The surface this binder covers is a largely hydrophobic patch on a bacterial protein of the polyketide cyclase / dehydrase and lipid transport family. The binder is an 89-residue miniprotein with three helices.

Target sequence: MFVTADTEVTVQADPNDLWEYAANPENWTASNPKEHYGLIYFCPENRPAQGVEFHQRERVAGVYADLRGRIVYMEKPNLTVWAGTATYKLLWGLFRFHLPEGGVFKLERTESGTKASHNVYIDFPNSLWGRMLRWIFLNILNGQKAVYDHTYRELVYFKEKLENK

Starting binder sequence: GLEKLKKKLKKFLDSGPPNAKEQAKDIKELKDVFDEYFTEKIKEQKEKIKKAGGEEKEALEKALKLIKLMHKSWMKFFSKLEKKAKAKQ

Folding the sequences together gives this model.
């Protein structure tokens, strides 16, 4: 059972410049400073590349999430596909659960720059436990809006930084 | 109701861990709020069933079964967490 958020912005910058800016984990972390706490790519360059694993510490819908994933497909600078598992921690770690998550970061060249999008999903298992978790996420945590806002702020940050040098 | 659940759960999102005695107390309070919510939902659903007939009544009865299962499952879950918090004392 998916919860999805599809976000996009138009950026007056070259797609290669936008990709290089966003690929820097410090810039990715800074793109949502209230909800991103750190990002590491497990390779010498510390950058996204085909097959590279990553670890991001963040907060989603107010809940601490430890996301571990992999760049499953990349066609630089246009397309970066990631997938992983987020470990959510509530009640000081006593209430923990794991949800598959993934996304597509896409940069499309336009006449005046780039159309940037980040489309993400959270996959709630089709089980009683998955239904219970989804119920909390959507009804208690305002999760649909939270995921959209989290993702959209990333794109807005990149737009502001690349347009206002 | 639902707003009480929201307030209680969100209180713990930004707080650091209290001592073990307070952890068990806070988990018990959250359990009680979930119990109150689902008890009320079960009562509301039973009243809807009394007023319904045909296919609508059958659908409401299936939903009641799920609501009861969720209620029971949340109570078991919070009881286990309460035990975990006490065990750390």
């Amino acid at each position: 059972m998916f919860v999805t958020a599809d976000t996009e912005v138009t950026v007056q910058a070259d797609p290669n410049d936008l990709w290089e800016y966003a690929a820097n984990p410090e810039n990715w972390t800074a793109s949502n400073p209230k909800e991103h706490y750190g990002l590491i790519y497990f390779c010498p360059e510390n950058r996204p590349a085909q097959g590279v694993e990553f670890h991001q510490r963040e907060r989603v819908a107010g809940v601490y999430a430890d996301l571990r994933g992999r760049i499953v497909y990349m066609e630089k600078p246009n397309l970066t596909v990631w997938a992983g598992t987020a470990t959510y921690k509530l009640l000081w770690g006593l209430f923990r659960f794991h949800l598959p998550e993934g996304g597509v970061f896409k940069l499309e060249r336009t006449e005046s720059g780039t159309k940037a999008s980040h489309n993400v999903y959270i996959d709630f298992p089709n089980s009683l436990w998955g239904r219970m978790l989804r119920w909390i996420f959507l009804n208690i945590l305002n999760g649909q809006k939270a995921v959209y806002d989290h993702t959209y702020r990333e794109l807005v940050y990149f737009k502001e930084k690349l347009e206002n040098k | 109701g639902l707003e009480k659940l929201k307030k209680k759960l969100k209180k713990f999102l930004d707080s650091g861990p209290p001592n073990a005695k307070e952890q068990a107390k806070d988990i018990k309070e959250l359990k009680d709020v979930f119990d109150e919510y689902f008890t009320e939902k079960i009562k509301e659903q039973k009243e809807k069933i009394k007023k319904a007939g045909g296919e609508e009544k059958e659908a409401l009865e299936k939903a009641l079964k799920l609501i009861k299962l969720m209620h029971k499952s949340w109570m078991k879950f919070f009881s286990k967490l309460e035990k975990k918090a006490k065990a750390k004392q």

On the target, a helical stretch presents L128, W129, M132, W135, I136 and I140, while a neighboring loop carries L91, W92 and L94 between the strand residues L90 and F95. All structures, and all verdicts on whether binding rises, falls or holds, come from computation rather than measurement. Each candidate is made from and compared with the parent sequence, meaning the best design so far.

## Candidate 1: F34K

F34, in binder helix 2, rests against target I136. Replacing it with lysine is predicted to impair binding severely, and no reliable bound arrangement emerges. The likely cost is twofold: a nonpolar ring is lost, and a charge is placed where it would have to shed water beside a hydrocarbon side chain.

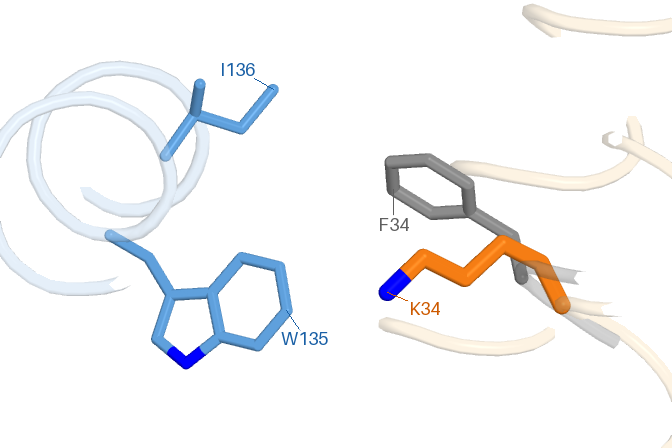
F34K laid onto the parent's pose near target W135 and I136, with the old side chain gray, the new one orange and target residues blue. Here and below, any dashes link polar atoms that lie close in one sampled model; the discussion ignores those that don't recur across predictions.

## Candidate 2: F12R

Arginine replaces F12 of binder helix 1, which touches L91 and W92 in the target loop. The change is predicted to impair binding. The arginine's contacts are uncertain, but a flexible, charged chain probably covers these two nonpolar residues less well than a phenyl ring.

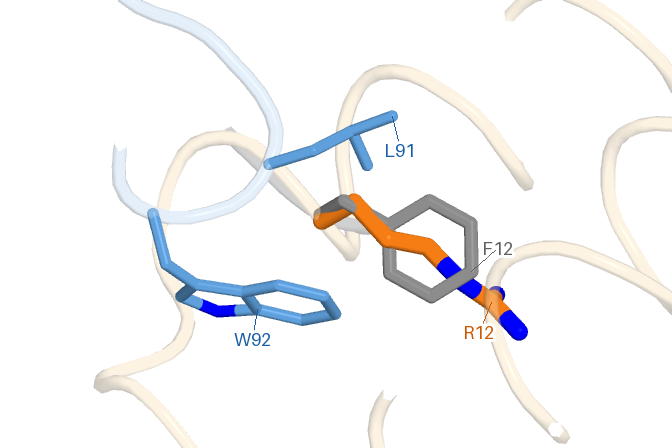
F12R beside target L91 and W92.

## Candidate 3: L5Y

L5, near the start of binder helix 1, meets target I140 and here becomes tyrosine. Binding is predicted to be greatly impaired, and the binder cannot be placed with confidence. A site that accommodates leucine may lack room for a longer, rigid ring, or a partner for its hydroxyl.

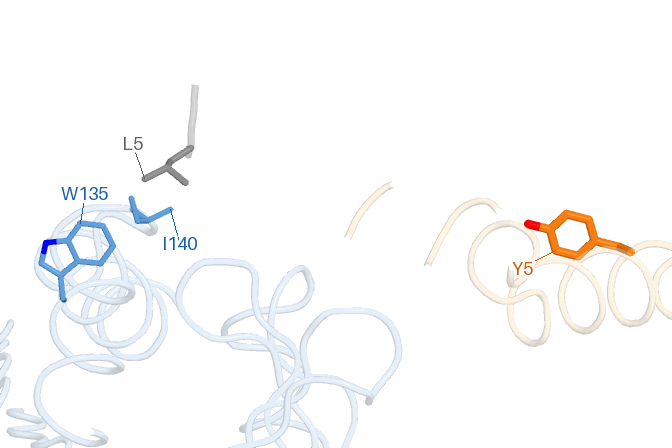
L5Y superposed on the parent's pose, with target W135 and I140.

## Candidate 4: G16P

In the loop after binder helix 1, G16 makes a backbone hydrogen bond to target W92. Proline in its place is predicted to improve binding, and G16P enters the parent sequence.

The hydrogen bond disappears and the proline only grazes the tryptophan, so direct contacts do not explain the gain. One possibility is that restricting a flexible backbone lowers the cost of ordering the loop.

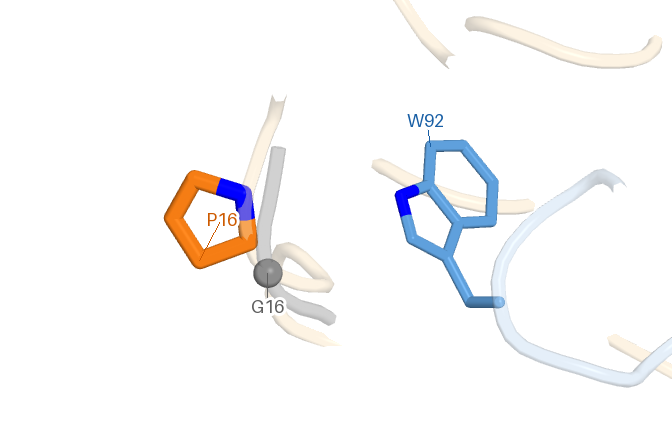
G16P next to target W92.

## Candidate 5: L2Q, L5R and L69F

Three binder leucines change at once. L2 and L5 in helix 1, both touching target I140, become glutamine and arginine, while L69 in helix 3, touching target L128, becomes phenylalanine. The combination is predicted to impair binding sharply and yields no trustworthy model of the complex. Surrounding target I140 with polar groups is a plausible cause, although the three effects cannot be separated.

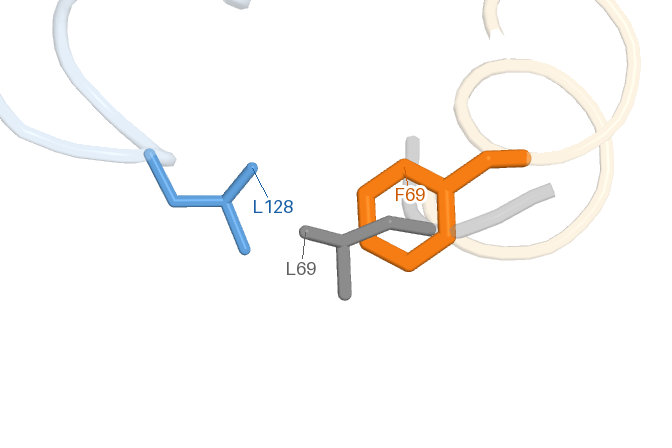
L69F, one of the three changes, beside target L128.

## Candidate 6: Y37I

Y37 of binder helix 2 lies against target W135. Exchanging it for isoleucine is predicted to impair binding by a wide margin, leaving the new contacts unresolved. Hydrophobicity alone seems insufficient here: a short, branched side chain has neither the reach nor the flat face that tyrosine offers an indole ring.

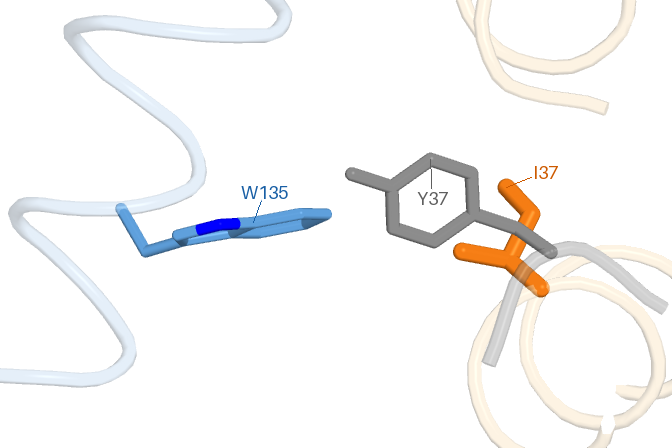
Y37I alongside target W135.

## Candidate 7: K84F

Phenylalanine takes the place of K84, which contacts target L94 from the far end of binder helix 3. The prediction is impaired binding. The ring still meets that leucine, and binder F12 gains a backbone hydrogen bond to target W92, so the contacts leave the result unexplained. Lysine may suit the site because its methylene groups can pack while its charged tip stays in water.

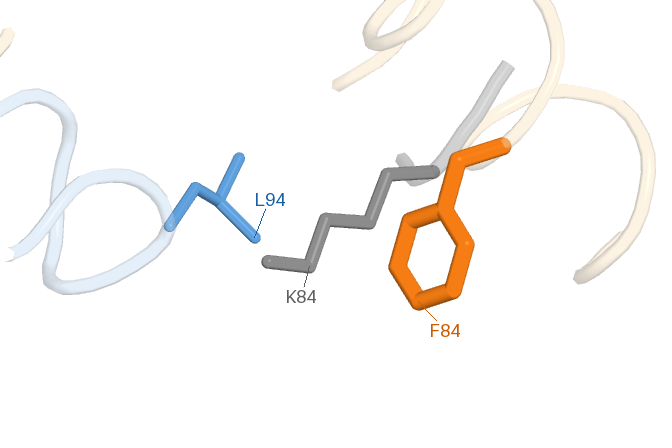
K84F with target L94.

## Candidate 8: P17E

P17 follows the newly installed proline in the binder loop and leans on target W92. Changing it to glutamate is predicted to improve binding greatly, so the parent sequence now carries both G16P and P17E.

E17 lies against the same tryptophan, with no new salt bridge to account for the gain. The benefit may come from removing the second of two consecutive prolines, which could let the loop settle more comfortably around the indole.

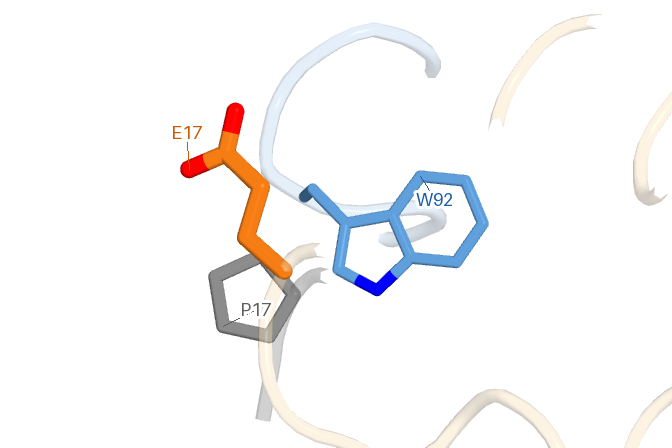
P17E near target W92.

## Candidate 9: L13V

L13 of binder helix 1, which touches target G62 in the parent sequence, is shortened to valine. This is predicted to impair binding substantially. Valine contacts target G62 and L90, while binder F34 loses its contact with target W135. These shifts do not readily explain so large an effect. Valine's branching close to the backbone, which helices tolerate less well, may contribute.

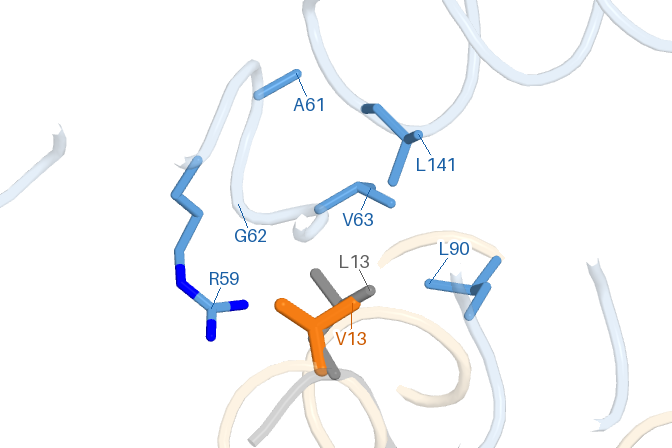
L13V among target R59, A61, G62, V63, L90 and L141.

## Candidate 10: S73G

S73 in binder helix 3 sits against target M132. Removing its side chain is predicted to improve binding, and S73G is carried forward.

Glycine scarcely reaches the methionine, and the contact between binder F34 and target W135 is lost here too, so added packing is not the explanation. Glycine usually destabilizes a helix, but taking a hydroxyl away from a nonpolar surface may outweigh that cost.

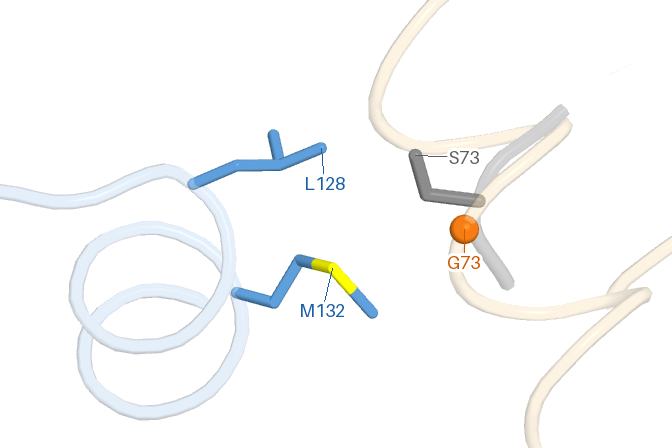
S73G with target L128 and M132.

## Candidate 11: W74F

W74 of binder helix 3 spans target F95, M132 and I136. With phenylalanine there, predicted binding is essentially unchanged, and the parent sequence keeps its tryptophan. On the target, the smaller ring retains M132 and I136 and trades F95 for W135, apparently an even exchange of hydrophobic partners.

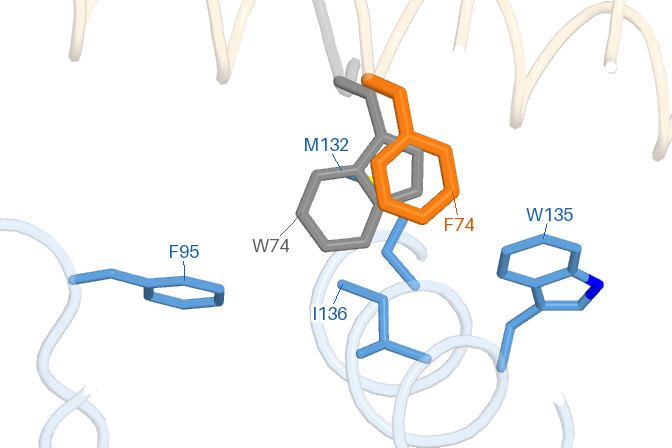
W74F amid target F95, M132, W135 and I136.

## Candidate 12: D26N

D26, in binder helix 2, borders target W92 and is changed to asparagine. The change is predicted to preserve binding and is not adopted. The neutral amide touches the same tryptophan, suggesting that this contact does not depend on a negative charge.

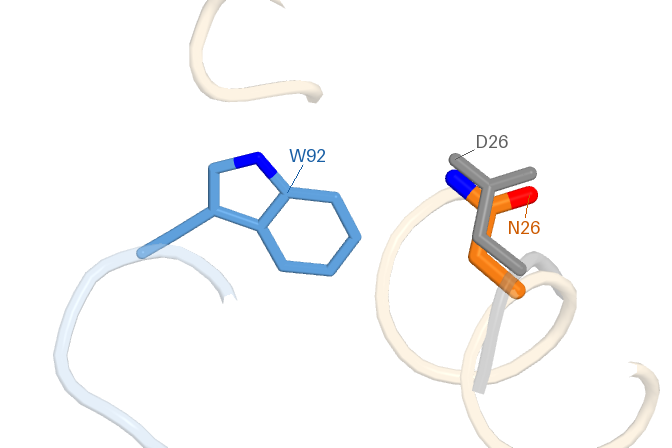
D26N beside target W92.

## Candidate 13: L9F, W74F and F77L

In binder helix 1, L9 touches target I136 and I140 and becomes phenylalanine. In helix 3, W74 (against target F95, M132 and I136) becomes phenylalanine, and F77 (against target F95 and W129) becomes leucine. Together they are predicted to improve binding, and all three join the parent sequence.

F9 keeps its partners and adds target L90 and L141. F74 again trades target F95 for W135, and L77 adds target M132. Elsewhere, binder I27 gains target L91 and L94, and binder F34 gains target I140, while binder L2 and L13 lose touch with target I140 and G62, respectively.

One larger side chain and two smaller ones may let the hydrophobic face fit more closely. W74F alone is neutral, so the gain seems to require at least one of the other changes, but neither can be singled out.

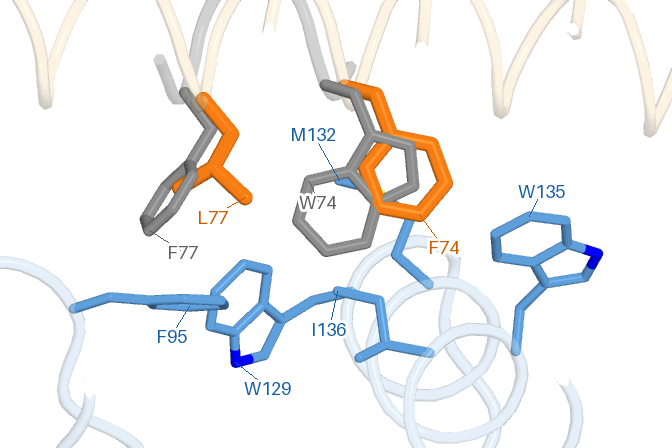
W74F and F77L with target F95, W129, M132, W135 and I136.

## Candidate 14: K6R

K6 of binder helix 1 runs alongside target I140. Substituting arginine leaves predicted binding about where it was, so lysine stays. R6 keeps that contact and adds a hydrogen bond to the backbone of target N139. Such a bond may bring little net benefit when it merely replaces bonds to water.

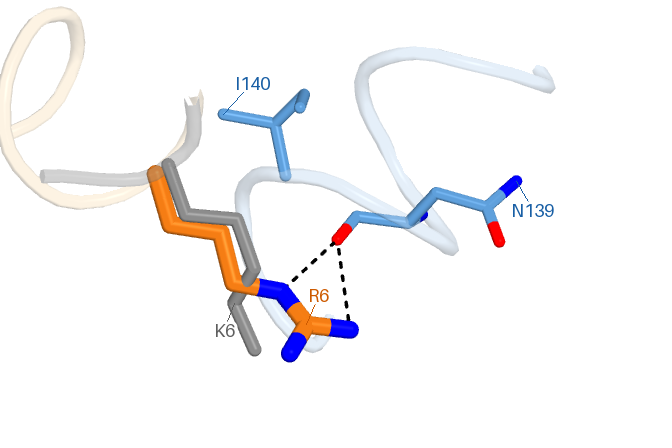
K6R near target N139 and I140.

## Candidate 15: S15Y

In the parent sequence, S15 of the binder loop forms a hydrogen bond with target W92. Tyrosine at this position is predicted to impair binding. It only brushes the tryptophan, and the hydrogen bond is gone. Binder I27 also loses target L91 and L94, and binder F34 loses target I140, suggesting that the bulky ring disturbs the fit beyond its own site.

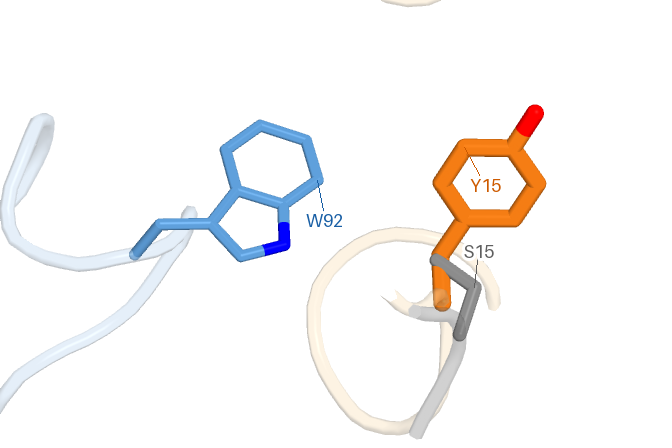
S15Y next to target W92.

## Candidate 16: E17A

E17 in the binder loop, resting on target W92, is trimmed to alanine. Binding is predicted to hold roughly steady, and glutamate is retained. Alanine still touches the tryptophan, and binder S15 gains a backbone hydrogen bond to it. Meanwhile, binder I27 loses target L91 and L94, and binder L81 loses target L94. The tolerance for alanine supports the inference that P17E helps mainly by removing proline.

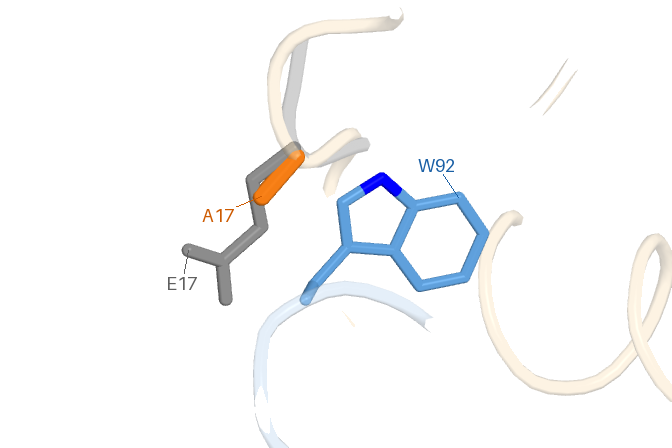
E17A alongside target W92.

## The resulting design

The best design overall carries L9F, G16P, P17E, S73G, W74F and F77L. It is predicted to bind far better than the starting sequence, and its interface is modelled with confidence.

Final binder sequence: GLEKLKKKFKKFLDSPEPNAKEQAKDIKELKDVFDEYFTEKIKEQKEKIKKAGGEEKEALEKALKLIKLMHKGFMKLFSKLEKKAKAKQ

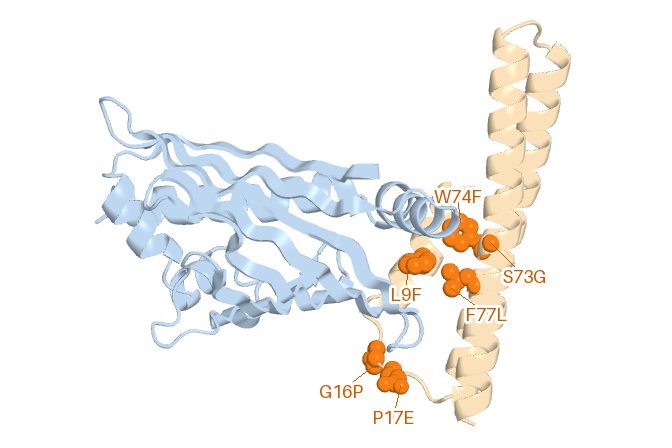
The whole final complex, with the target pale blue, the binder pale orange and side chains that differ from the start as orange spheres.

## What this target asks of a binder

The predictions favor a broad nonpolar face built from all three helices. Around target W135, I136 and I140, they favor leucine at binder position 5 and aromatic rings at 34 and 37. Binder F9, F74 and L77 work as a set, extending coverage across target L90, F95, W129, M132 and L141. Leucine is preferred to valine at binder position 13, and glycine to serine at 73.

Around target W92, the favored binder has phenylalanine at 12, a small hydrogen-bonding serine at 15, proline at 16, and either glutamate or alanine at 17. Loop shape appears to matter more than charge, which is dispensable at binder positions 17 and 26. Lysine and arginine serve about equally at binder position 6.

The predictions argue against introducing charge into the binder's nonpolar face at 12 or 34, placing aromatic rings at 5, 15 or 84, using the shorter branched residues tried at 13 and 37, and keeping consecutive prolines at 16 and 17.